User: The target is a fibronectin type-III domain of human usherin: HVDSPVLTVLDSRTIHIQWKQPRKISGILERYVLYMSNHTHDFTIWSVIYNSTELFQDHMLQYVLPGNKYLIKLGACTGGGCTVSEASEALTDED

The starting design is an 81-residue minibinder: QSRRERRELRFDIAWGFAKRFAEALGVPVKPREEISLEELIEMLKRLRKRVRESGLNAQAVAAFDAPIELLERDARELAAQ

Folding the sequences together gives this model.
């Protein structure tokens, strides 16, 4: 199980994304991946917006669109594959 | 909701980011309540330089760019008041 990330809107174009290391994971944690979807694609298309072996537990996502709803979920990955969280939602400020 | 509240939020998050990197590098960190906006910007820049010199990958160095940019924007807006 991987907890959903915590999203904090910092302005109309910036979302801070923070997460916890999974408590139970099979294997050695090697990387985190963030996936994002927005309303423009009816939340059916997910893009990788972050993929890092540095094992940081937050990411500052810039240059998103104002007044938009975004869904973001976390993948915690080992050599055996990735475990993906439920999505969290953010609504950016309007300009 | 207020501009001040958003500035405080950006400051808090940037300070937390700086603190985590400072701890990883064994560098002392000034308490949240004692650090000014300008001091936090300078600390982030010093930490970025330390991370770059330590040979960590470009992703770790680049992670500093967003918080520095946001805080410098806030500093400019406050100076224009």
């Amino acid at each position: 199980h991987v907890d959903s990330p915590v999203l904090t809107v910092l302005d109309s174009r910036t979302i801070h994304i923070q997460w916890k290391q999974p408590r139970k994971i099979s294997g050695i944690l090697e990387r985190y991946v963030l996936y994002m979807s927005n309303h423009t694609h009816d939340f059916t298309i997910w893009s990788v917006i972050y993929n890092s072996t540095e094992l940081f537990q937050d990411h500052m996502l810039q240059y998103v669109l104002p007044g938009n709803k975004y869904l973001i979920k976390l993948g915690a990955c080992t050599g055996g594959g990735c475990t993906v969280s439920e999505a969290s939602e953010a609504l950016t400020d309007e300009d | 909701q207020s501009r001040r509240e958003r500035r405080e939020l950006r400051f808090d998050i940037a300070w937390g980011f700086a603190k985590r990197f400072a701890e990883a590098l064994g560098v002392p960190v000034k308490p949240r309540e004692e650090i000014s906006l300008e001091e936090l910007i300078e600390m982030l820049k010093r930490l970025r330089k330390r991370v770059r010199e330590s040979g960590l990958n470009a992703q770790a160095v680049a992670a500093f760019d967003a918080p520095i940019e946001l805080l410098e924007r806030d500093a400019r807006e406050l100076a224009a008041q």

Where do they meet?

Model: The binder's first and third helices lie across the target's strands, covering Leu10, His16 and Met60, with target Asp11, Asp58 and the loop residues Glu54 and Phe56 nearby. All structures and outcomes here are computed, not measured. Each design edits the template, meaning the best binder so far, and is compared with it.

User: Would arginine 6 to glycine with isoleucine 13 to phenylalanine likely compromise the binder's hold?

Model: Yes, the predicted hold is far weaker. Binder Arg6 hydrogen-bonds to the backbone of target Val9 and forms a salt bridge with Asp93; glycine does neither. Binder Phe13 keeps isoleucine's contacts with target Leu10 and His16 and adds Met60, but some packing elsewhere disappears. Losing arginine is a plausible cause, though either edit could contribute.

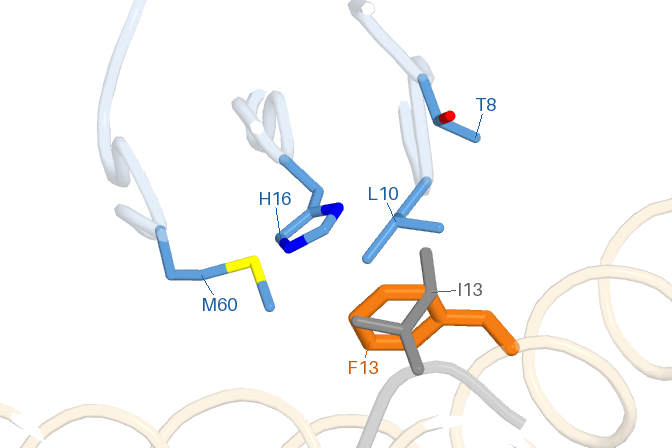
Isoleucine 13 to phenylalanine, with the old side chain gray, the new one orange, and target Thr8, Leu10, His16 and Met60 blue. Dashes in these pictures mark polar contacts in a single prediction; the discussion ignores those that don't recur across predictions.

User: How does arginine 10 to lysine with glutamate 69 to tyrosine look for binding?

Model: Unremarkable, with predicted binding about the same. Binder Arg10 rests on target Leu10 and hydrogen-bonds to its backbone, whereas lysine only grazes it. Binder Tyr69 loses glutamate's hydrogen bonds to target Gln62 and Tyr63. Binder Arg6 and Leu9 also lose contacts, but new packing may compensate, including binder Phe17 against target Asp58 and Met60.

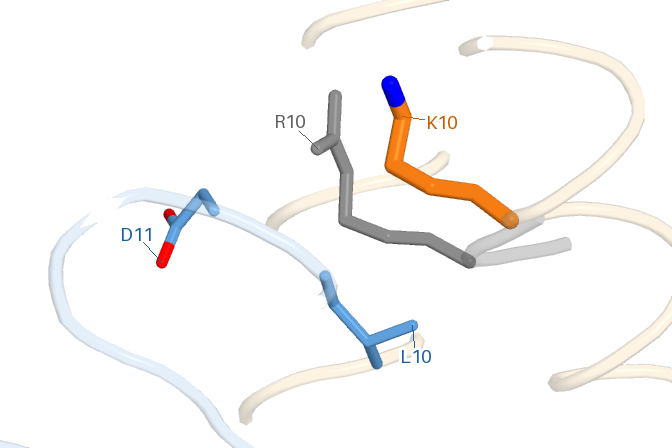
Arginine 10 to lysine, beside target Leu10 and Asp11.

User: Arginine 10 to glutamine would impair recognition of the target. True?

Model: True, recognition is predicted to suffer greatly. The binder has no reliable placement, so glutamine's contacts are unknown. A shorter, neutral side chain may be unable to replace arginine against target Leu10.

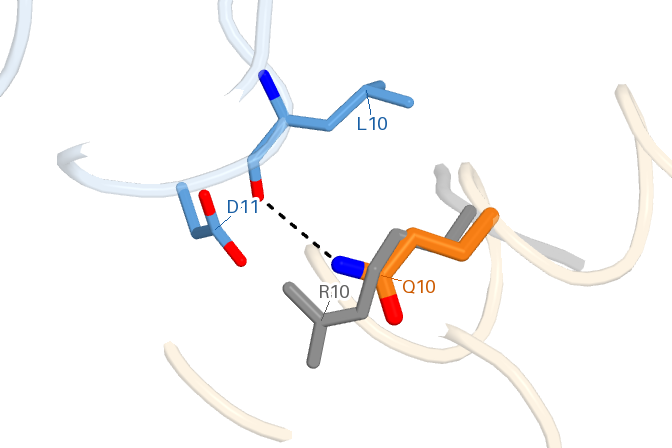
Arginine 10 to glutamine, beside target Leu10 and Asp11.

User: Can arginine 20 to threonine be regarded as beneficial for engaging the target?

Model: No, it is predicted to be inconsequential. Binder Arg20 forms a salt bridge with target Asp58, while threonine makes no lasting contact. That bridge seems dispensable in this template.

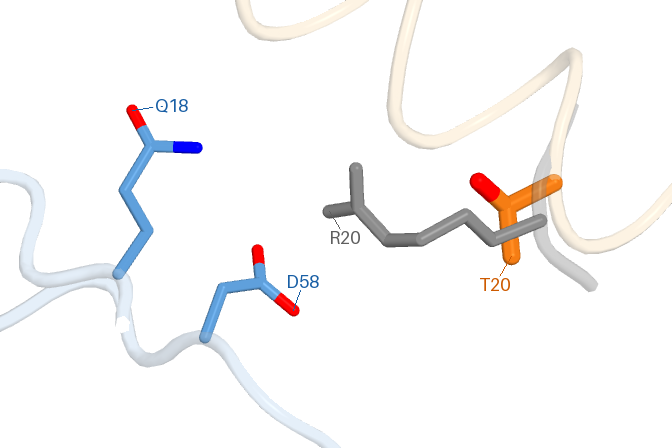
Arginine 20 to threonine, with target Gln18 and Asp58.

User: How does leucine 9 to tyrosine change affinity?

Model: It is expected to lower it sharply. Binder Leu9 nestles against target Thr8 and Leu10, and with tyrosine no dependable bound arrangement emerges. The larger ring and its polar tip may fit poorly against this strand.

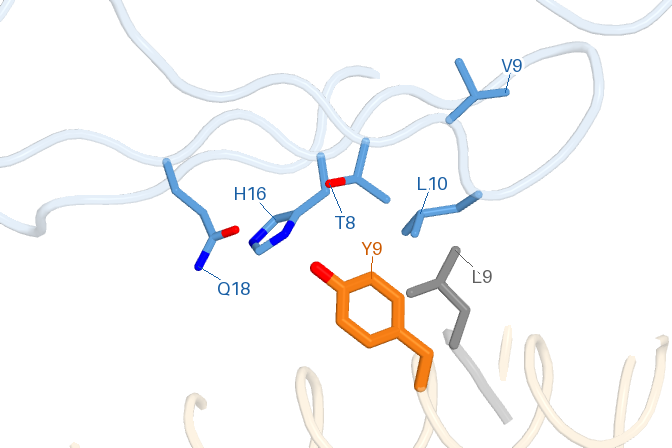
Leucine 9 to tyrosine, with target Thr8, Val9, Leu10, His16 and Gln18.

User: Would phenylalanine 17 to asparagine with glutamine 59 to tyrosine likely loosen the hold?

Model: Yes, the modelled hold weakens. Binder position 17 only brushes target Asp58 either way. Binder Gln59 hydrogen-bonds to target Ser52 and the backbone of Asn51; tyrosine lies against both and Tyr50 without those bonds. The trade may be unfavorable despite new contacts from the binder's loop, although losing the ring at binder position 17 could also matter.

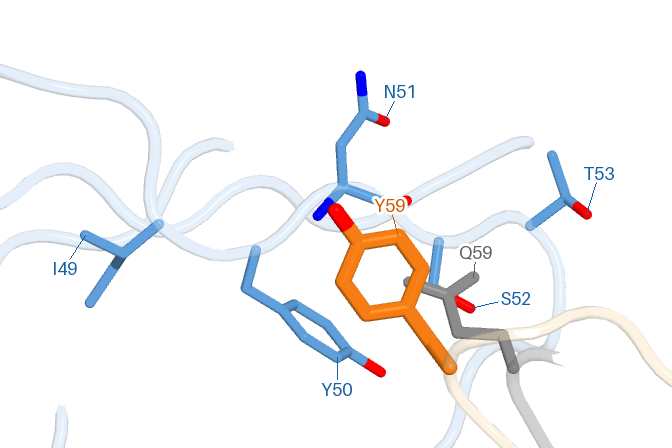
Glutamine 59 to tyrosine, near target Tyr50, Asn51 and Ser52.

User: How does isoleucine 13 to glutamine with phenylalanine 21 to tyrosine look?

Model: Poor; predicted binding deteriorates greatly. In the template, binder Ile13 covers target Leu10 and His16, and binder Phe21 meets target Phe56. Both edits add polar groups that may be costly to bury, but the resulting complex is too uncertain to show how.

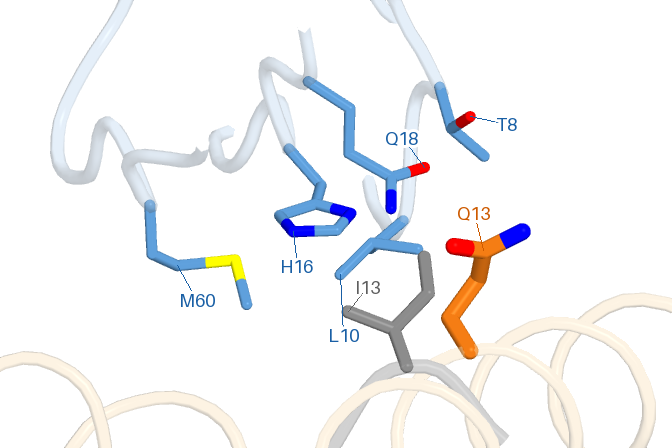
Isoleucine 13 to glutamine, near target Leu10, His16 and Met60.

User: Arginine 10 to methionine with glutamate 69 to aspartate would impair recognition. True?

Model: True, and severely so in the prediction, which cannot place the binder convincingly. Methionine's side chain cannot donate arginine's hydrogen bond to target Leu10, and aspartate may fall short of target Gln62 and Tyr63. Alongside the lysine and glutamine designs, this suggests that positive charge helps at binder position 10, though the paired edits leave room for doubt.

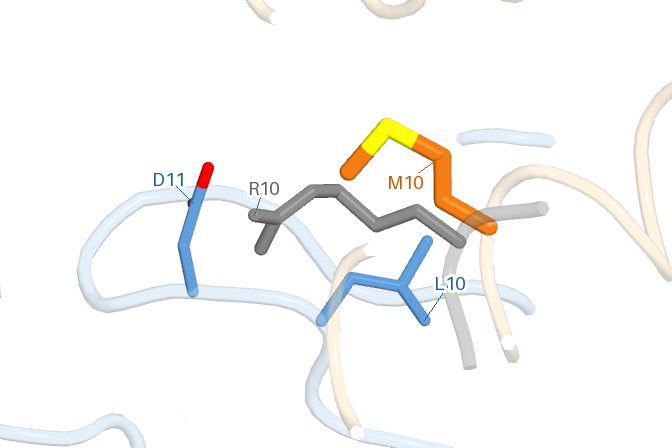
Arginine 10 to methionine, beside target Leu10 and Asp11.

User: Can glutamine 59 to asparagine with alanine 66 to glutamine be considered beneficial?

Model: No, the pair is predicted to be highly detrimental, leaving no trustworthy bound structure. Asparagine may be too short for glutamine's bonds to target Asn51 and Ser52, while binder Gln66 adds bulk where alanine sits against target Met60 and Gln62.

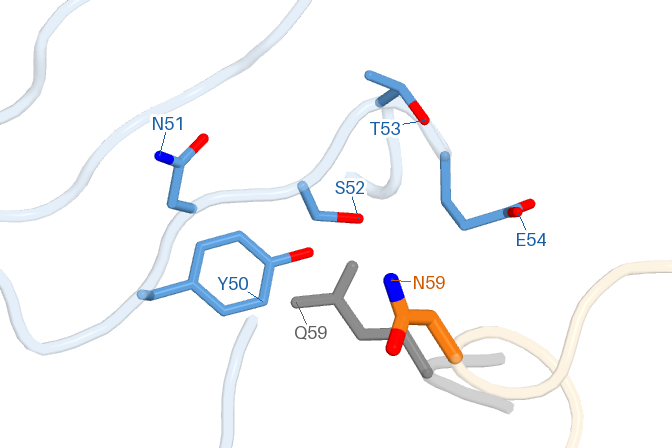
Glutamine 59 to asparagine, near target Tyr50, Asn51 and Ser52.

User: How does alanine 66 to methionine alone change affinity?

Model: Predicted affinity falls steeply. Methionine's contacts are unclear because the binder's position is uncertain. Alanine's methyl group probably lets the third helix approach target Met60 and Gln62 closely, so a long side chain could wedge the surfaces apart.

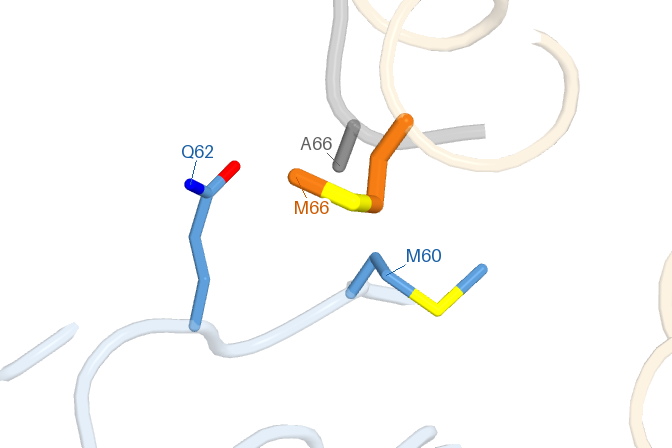
Alanine 66 to methionine, with target Met60 and Gln62.

User: Would isoleucine 13 to asparagine likely compromise the hold?

Model: Yes, the expected hold is much weaker, with no convincing docked arrangement. Small, polar asparagine probably cannot replace isoleucine's nonpolar surface against target Leu10 and His16, which also fits the design with glutamine here.

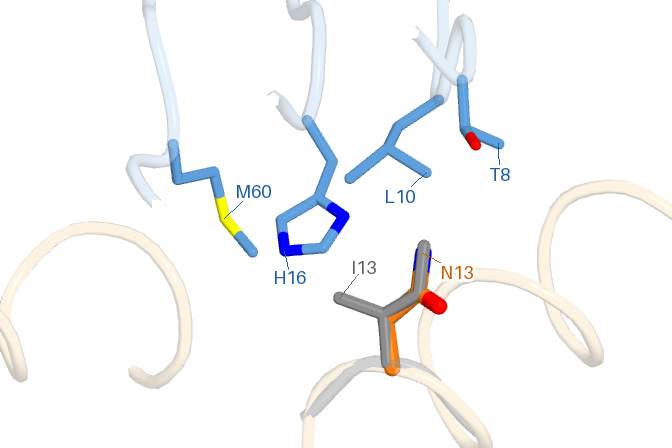
Isoleucine 13 to asparagine, overlaid on the template's pose, with target Thr8, Leu10, His16 and Met60.

User: How does phenylalanine 21 to leucine with asparagine 57 to serine look for binding?

Model: Promising: predicted binding improves, and both edits enter the template. Binder Leu21 gives up phenylalanine's contact with target Phe56. In the binder's loop, Ser57 keeps asparagine's hydrogen bond to target Glu54 but not its packing. These contacts do not explain the gain, and neither edit can be credited alone.

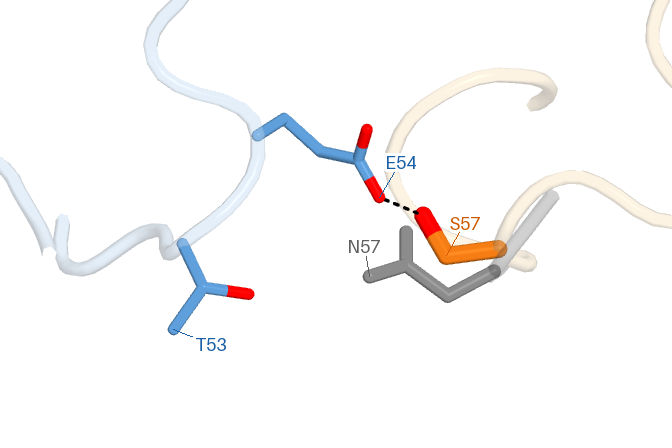
Asparagine 57 to serine, beside target Thr53 and Glu54.

User: Serine 57 to histidine with leucine 70 to valine would impair recognition. True?

Model: Not true; computed recognition stays about steady, and the template is unchanged. Binder His57 leans on target Glu54 in place of serine's hydrogen bond, and binder Val70 meets target Met60 as leucine does. Binder Glu69 loses its bond to target Gln62, with little apparent net cost.

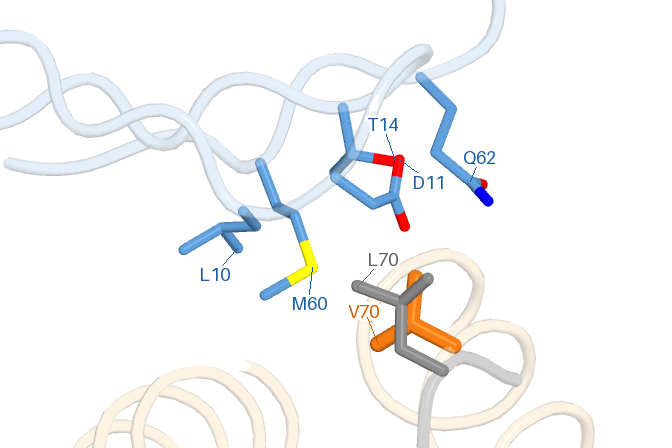
Leucine 70 to valine, near target Leu10, Thr14, Met60 and Gln62.

User: Can valine 51 to alanine be regarded as beneficial for engagement?

Model: Yes, it is predicted to be beneficial and joins the template. This position lies in the binder's second helix, where neither side chain makes sustained contact with the target. Binder Leu21 now reaches target Phe56, so the smaller residue may help indirectly by letting the helices settle differently.

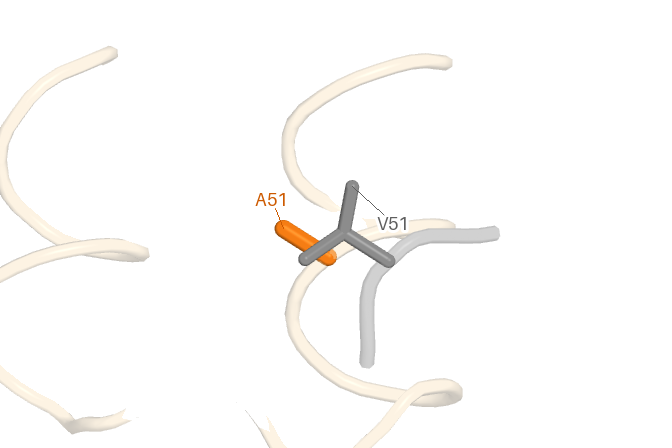
Valine 51 to alanine, with no target residue close enough to draw.

User: How does arginine 20 to leucine change affinity?

Model: It lowers predicted affinity. The salt bridge to target Asp58 disappears, and leucine supplies no stable replacement. Since threonine loses that bridge harmlessly in the earlier template, the cost may reflect leucine's greasier side chain or the changed surroundings.

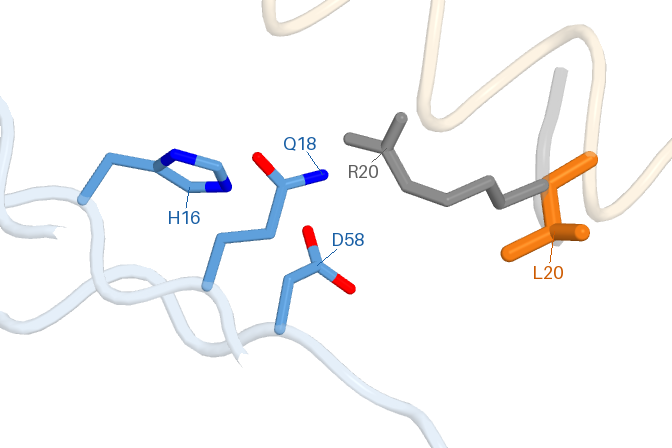
Arginine 20 to leucine, with target His16, Gln18 and Asp58.

User: Would leucine 21 to arginine with leucine 70 to phenylalanine likely compromise the hold?

Model: Unlikely; the hold is predicted to tighten, and both edits are carried forward. Binder Arg21 still lies against target Phe56, and adds a salt bridge to Asp58 and a hydrogen bond to its backbone. Binder Phe70 settles onto target Leu10, Thr14 and Met60, which leucine only skims in the template. Binder Ala24 and Leu56 also gain contact with target Phe56. Charge pairing and fuller packing may both contribute.

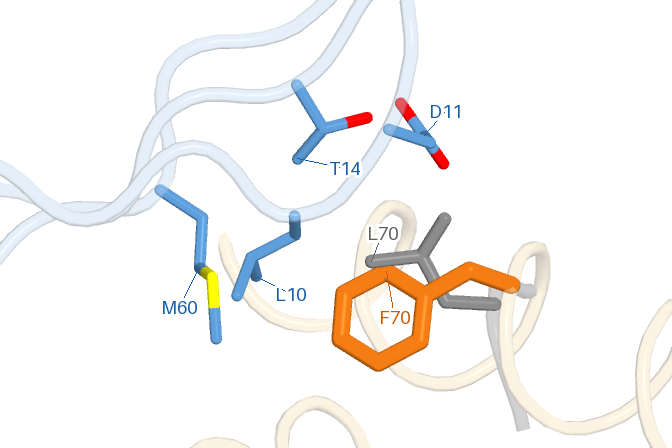
Leucine 70 to phenylalanine, with target Leu10, Asp11, Thr14 and Met60.

User: How does arginine 20 to lysine with leucine 56 to aspartate look?

Model: Unremarkable, with modelled binding essentially unchanged, so neither edit is kept. Binder Lys20 preserves the salt bridge with target Asp58 and also packs against it. Binder Asp56 loses leucine's packing on target Glu54 and Phe56 and brings a like charge near Glu54. That looks unfavorable, but the binder's loop may accommodate it, or lysine may offset it.

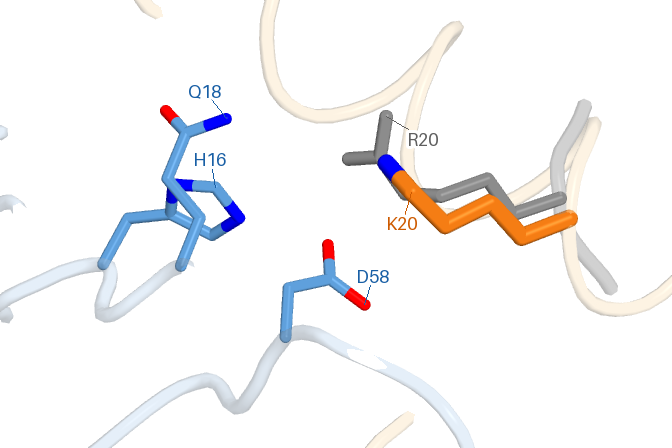
Arginine 20 to lysine, with target His16, Gln18 and Asp58.

User: Which design ranks best overall?

Model: The one carrying Arg21, Ala51, Ser57 and Phe70: QSRRERRELRFDIAWGFAKRRAEALGVPVKPREEISLEELIEMLKRLRKRARESGLSAQAVAAFDAPIEFLERDARELAAQ

Its predicted binding is far better than the starting design's, and its interface is modelled with confidence.

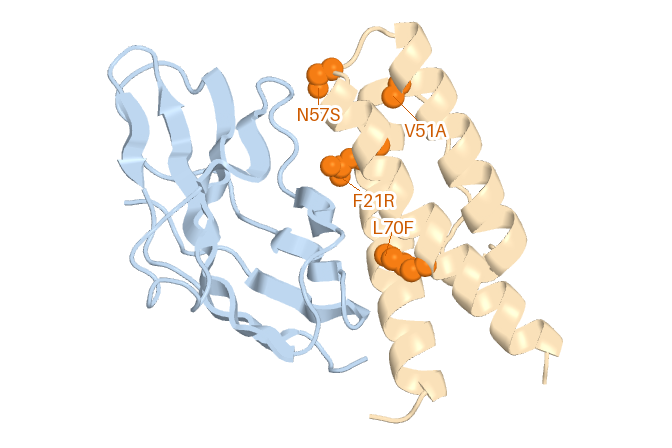
The final complex, with the target pale blue, the binder pale orange, and side chains that differ from the start as orange spheres.

User: What does this target want from a binder?

Model: The predictions favor nonpolar cover over target Leu10, His16 and Met60, supplied by binder Leu9, Ile13, Phe17 and Phe70, with small Ala66 where the third helix comes close. Around that patch, they favor positive side chains: binder Arg6 by target Asp93, binder Arg10 at the backbone of target Leu10, and binder Arg20 and Arg21 by target Asp58, with Arg21 also covering target Phe56. Binder Ser57 and Gln59 provide hydrogen bonds to target Glu54 and Asn51 respectively, and binder Ala51 appears to help from outside the interface.

On the binder, the predictions argue against tyrosine at 9, neutral replacements at 10, polar residues at 13, leucine at 20 and long side chains at 66. Glycine at 6 and replacements for Gln59 also look risky, though that evidence comes only from paired edits.